# Mutating a minibinder against a peptidoglycan-binding domain

The target is a peptidoglycan-binding domain-containing protein from Peribacillus butanolivorans.

Target sequence: MRKVQNQLNKNNVPISVDGIFGSITLKKVKEFQMRRHLNTDRKVGPSTWTALYQTEFPYPGHVIKIGDRGMNVTRIQARLNDAGGSIKVDSIFGLKTQVKVKEFQKKFGLQVDGIVGPETWDILFNYQE

Starting binder: DKEMELFQYEQILMALRREIRKLQRQLEASSSSDERRTLIGMILAKIAIFQYYARKYLALRAQ

All structures and binding changes here come from computation, not measurement.

## Step 1: R36W

R36W is predicted to bind worse than the starting design, which remains the parent. Arg36, in binder helix 2, only grazes target Thr40, and tryptophan finds no lasting partner. The binder shifts, gaining contacts elsewhere but losing packing against target Met71, Leu52 and Trp49, which may explain the drop.

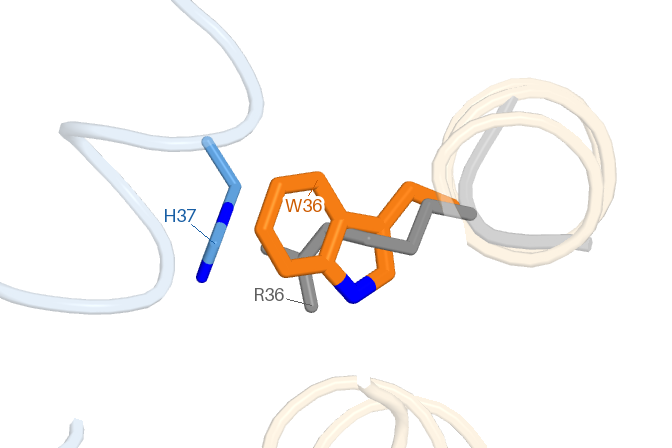
R36W near target His37, with the old binder overlaid on the new pose (old side chain gray, new orange, target blue). In every panel, a dashed line is a polar contact in that particular model; the discussion ignores those that don't recur across predictions.

## Step 2: E10R/I43P

E10R/I43P ranks far lower, with no reliable binding mode. In the parent, Glu10 of helix 1 rests against target Phe57 and forms a salt bridge with target Arg75, while Ile43 of helix 2 touches target Trp49. Arginine would bring like charges together and proline could disrupt the helix, so either may be responsible.

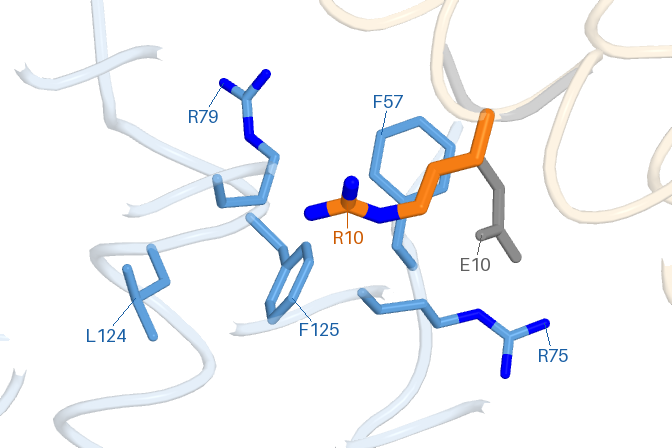
E10R on the parent's pose, beside target Phe57, Arg75 and Arg79.

## Step 3: F7K

Predicted binding is far weaker with F7K, and the placement becomes uncertain. Phe7 of helix 1 lies across target Met71, Thr74, Arg75 and Ala78. Lysine probably cannot replace that flat, nonpolar surface, and it adds positive charge near the arginine.

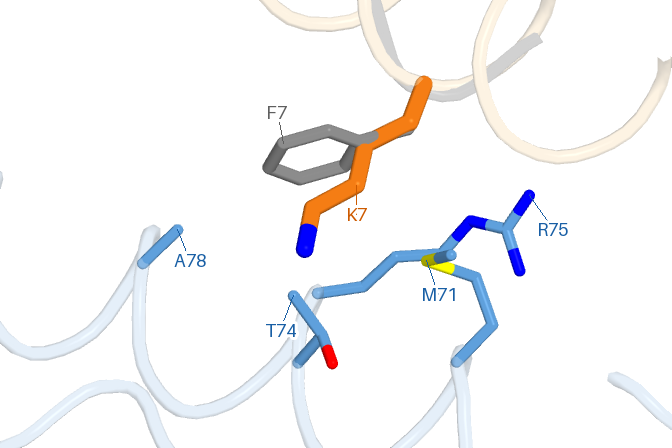
F7K on the parent's pose, with target Met71, Thr74, Arg75 and Ala78.

## Step 4: L13Y

L13Y underperforms badly in silico and cannot be placed with confidence. Leu13 of helix 1 sits against target Phe57, in a space that may be too tight for tyrosine's ring and hydroxyl.

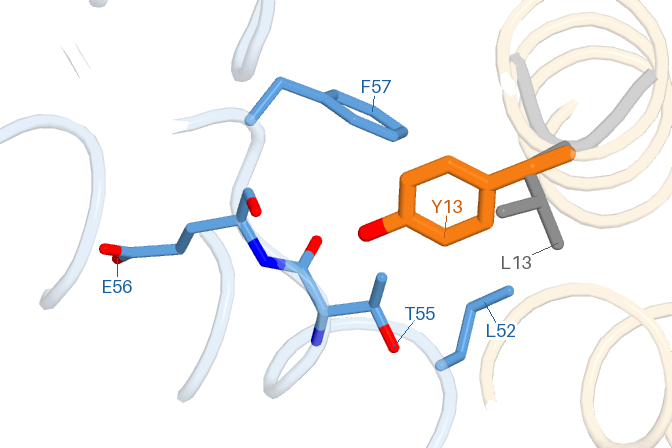
L13Y on the parent's pose, with target Leu52, Thr55, Glu56 and Phe57.

## Step 5: E10Q

E10Q is expected to be a much weaker binder, again without a dependable pose. Glutamine keeps roughly the shape of binder Glu10 but cannot form its salt bridge with target Arg75. This suggests the negative charge itself matters, consistent with step 2.

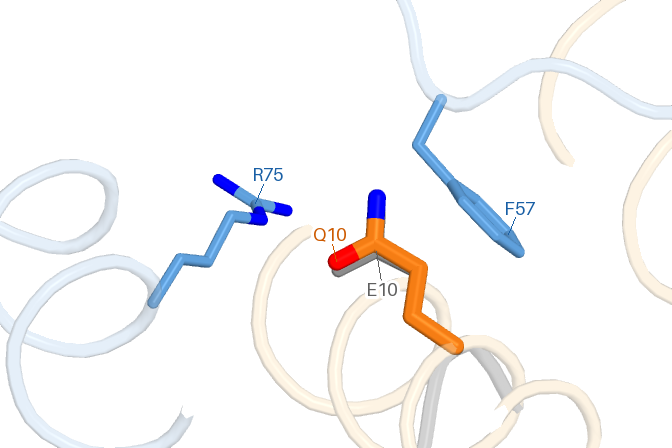
E10Q on the parent's pose, beside target Phe57 and Arg75.

## Step 6: Q24E/L27E

Q24E/L27E, both in helix 1, ranks higher and becomes the parent. Gln24 hydrogen-bonds to target His37 and touches Trp49. In a shifted pose, Glu24 keeps Trp49, leans on target Tyr53, and hydrogen-bonds to that tyrosine and Ser47. Leu27 only brushes target Asp41, and Glu27 has no consistent partner here.

Binder Ile20 also trades target Trp49 for Tyr53, while binder Arg17 leaves target Leu52 and Thr55 and approaches Arg79. The gain may come from this rearrangement, and neither mutation can be credited alone.

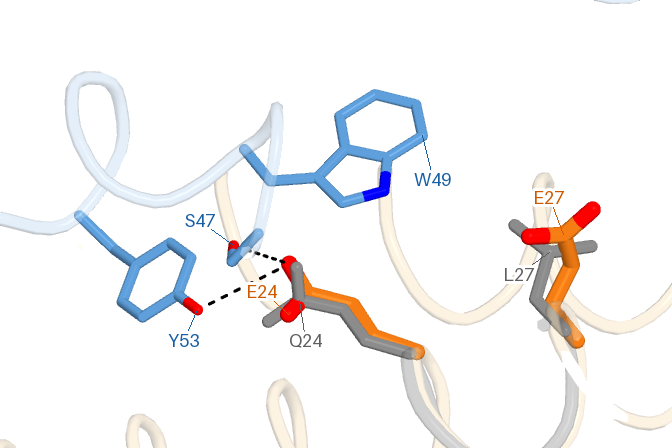
Q24E/L27E with target Ser47, Trp49 and Tyr53, the old binder overlaid on the new pose.

## Step 7: Q11F

Q11F is predicted to bind far worse, leaving no convincing complex. Gln11 of helix 1 just reaches target Ala78. A bulky ring might crowd that spot, but so slight a contact does not explain the loss.

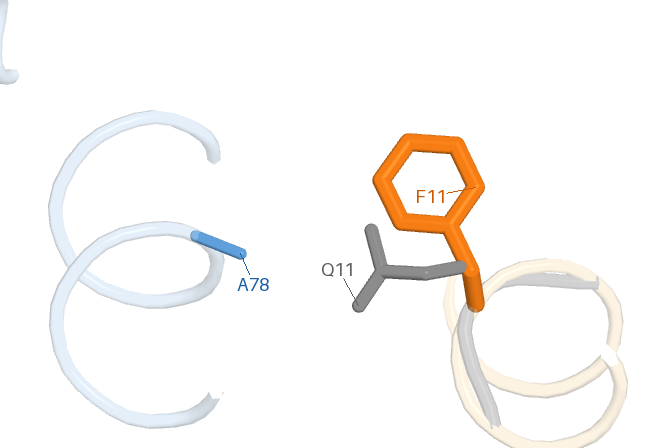
Q11F on the parent's pose, near target Ala78.

## Step 8: Q51Y/R61F

With Q51Y/R61F, predicted binding is much weaker and the pose is unresolved. In helix 2, Gln51 hydrogen-bonds to the backbone of target Leu52, while Arg61 does the same at target Glu56 and lies against Pro58. Phenylalanine cannot donate a hydrogen bond and tyrosine's donor sits farther out, so both links may be lost.

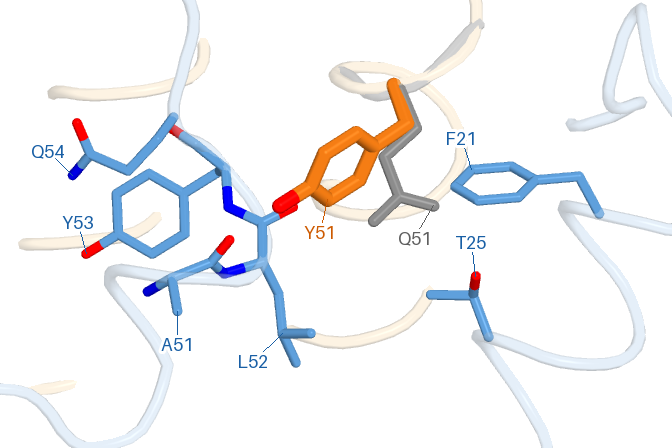
Q51Y on the parent's pose, among target Phe21, Ala51, Leu52, Tyr53 and Gln54.

## Step 9: R17I/R18F

R17I/R18F ranks far below the parent and has no trustworthy pose. In helix 1, Arg17 touches target Tyr53 and hydrogen-bonds to the Phe125 backbone, while Arg18 contacts target Gln128 and forms a salt bridge with Asp82. Both sit near the like-charged target Arg79, but losing their polar bonds apparently outweighs any relief from repulsion.

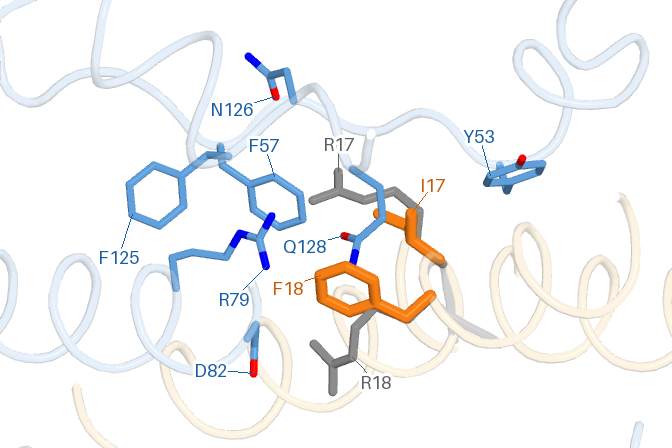
R17I/R18F on the parent's pose, with target Tyr53, Arg79, Asp82, Phe125 and Gln128.

## Step 10: L58E

L58E outperforms the parent in silico and is carried forward. Leu58 of helix 2 scarcely meets target Thr55, whereas glutamate hydrogen-bonds to it, plausibly a better match for a polar neighbor. The pose also adjusts, so binder Arg21 bonds to the backbone of target Tyr127 and binder Ile40 touches target Arg36.

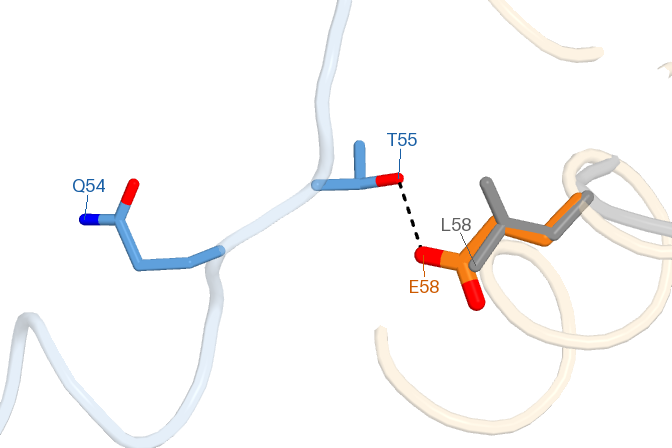
L58E beside target Gln54 and Thr55, the old binder overlaid on the new pose.

## Step 11: I20W

I20W is expected to be a weaker binder. Ile20 of helix 1 rests on target Tyr53, while tryptophan reaches target Trp49 and Thr50 instead, hydrogen-bonding to the threonine. The binder moves, and its Arg17, Arg21 and Glu24 all lose interactions with Tyr53. The larger ring seems to cost more than it adds.

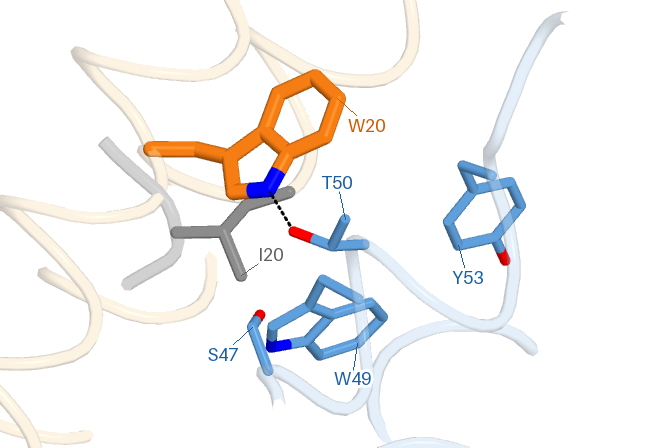
I20W with target Ser47, Trp49, Thr50 and Tyr53.

## Step 12: R37I

R37I ranks about level with the parent and is not kept. Arg37 of helix 2 skims target Gln33, and isoleucine has no stable contact. Binder Ile40 slips off target Arg36 as the pose shifts, apparently at little cost.

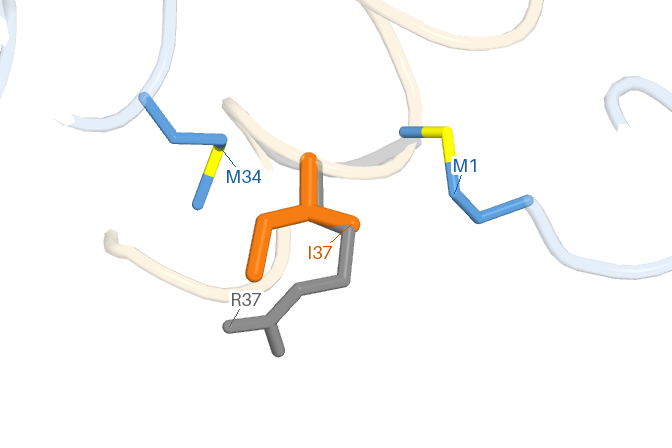
R37I with target Met1 and Met34, the old binder overlaid on the new pose.

## Step 13: E3Y/M4I

E3Y/M4I underperforms by a wide margin in silico, with no settled binding mode. Early in helix 1, Glu3 touches target Met71 and forms a salt bridge with Arg75, while Met4 only grazes Met71. Losing the acid is a plausible cause, although the two mutations are not tested separately.

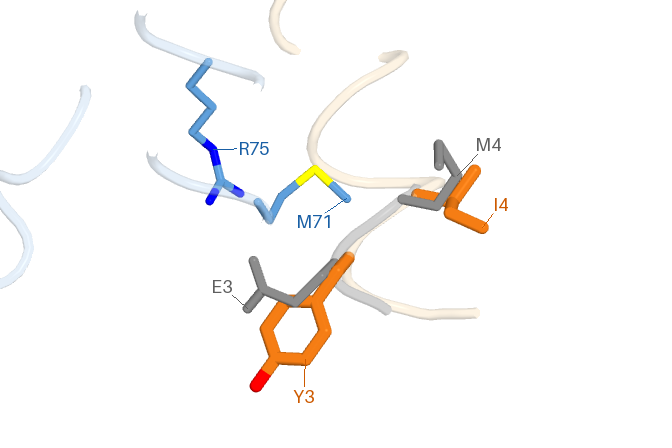
E3Y/M4I on the parent's pose, beside target Met71 and Arg75.

## Step 14: D1S/M14F

D1S/M14F is predicted to bind better and becomes the parent. Binder position 1, in a loop, makes no sustained contact before or after. In helix 1, Phe14 meets target Phe57, Arg79 and Phe125, just as Met14 does. A rigid ring may fit this aromatic patch more snugly, but the unchanged partners do not settle which mutation helps.

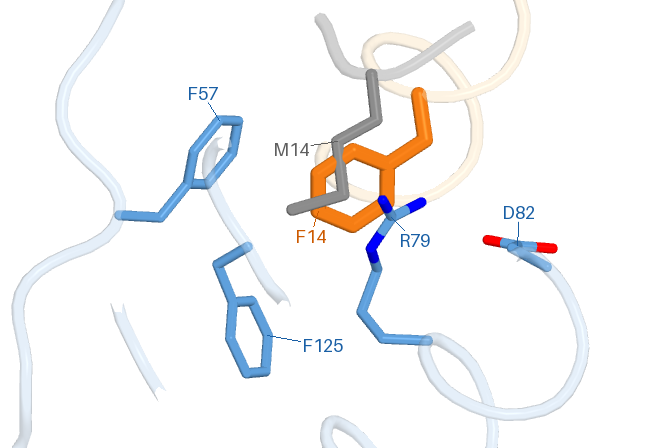
M14F with target Phe57, Arg79, Asp82 and Phe125.

## Step 15: F50E/Y53W

F50E/Y53W ranks much lower, and its placement is doubtful. In helix 2, Phe50 lies against target Tyr53 and Gln54, whereas the binder's own Tyr53 has no regular target contact. Replacing the packed ring with a charge is the likelier problem, though tryptophan could also disturb the binder.

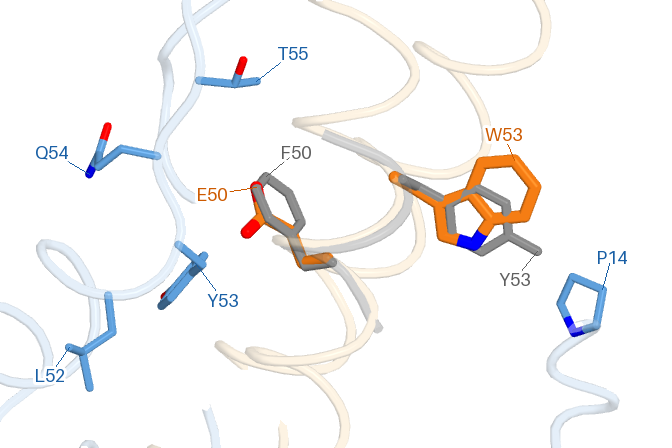
F50E/Y53W on the parent's pose, with target Leu52, Tyr53, Gln54 and Thr55.

## Step 16: E27L/R55Y

Predicted binding is far weaker for E27L/R55Y. In the current parent, Glu27 of helix 1 forms a salt bridge with target Arg36, which leucine exchanges for contact with target Trp49. Position 55 of helix 2 has no persistent partner as either residue. The pose shifts, and binder Arg18 loses contact with target Glu129. The missing salt bridge may contribute, but R55Y cannot be excluded.

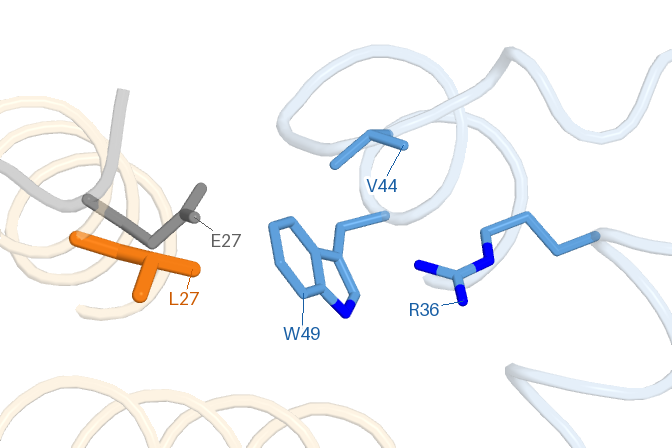
E27L with target Arg36, Val44 and Trp49.

## The resulting design

The best design comes from step 14 and carries D1S/M14F/Q24E/L27E/L58E. It ranks far above the starting binder, with a confidently predicted interface.

Final binder: SKEMELFQYEQILFALRREIRKLERQEEASSSSDERRTLIGMILAKIAIFQYYARKYEALRAQ

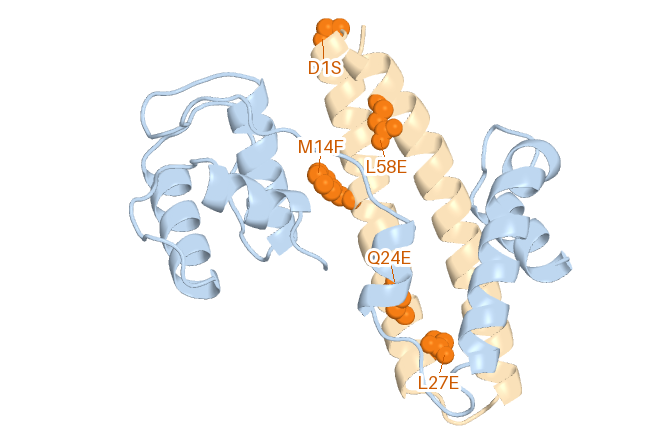
The final complex, with the target pale blue, the binder pale orange and the mutated side chains as orange spheres.

## What this target wants

The predictions favor a nonpolar stripe on binder helix 1: Phe7 against target Met71 through Ala78, Leu13 against Phe57, Phe14 against Phe57 and Phe125, and Ile20 against Tyr53. In the model, binder Ile40, Ile43, Leu44 and Ile47 of helix 2 cover target Trp49, and binder Phe50 meets target Tyr53.

Around this core, they favor acids at binder positions 3 and 10 facing target Arg75, with the clearest evidence at 10. Binder Glu24, Glu27 and Glu58 pair with target Tyr53, Arg36 and Thr55, respectively. Binder Arg17, Arg18, Gln51 and Arg61 supply backbone hydrogen bonds or salt bridges, although each is only tested alongside another mutation.

The predictions argue against lysine at binder position 7, losing the charge at 10, and large aromatics at 11, 13, 20 or 36. Swapping polar bonds for nonpolar bulk generally ranks lower here, while adding a glutamate that can hydrogen-bond accompanies higher rankings.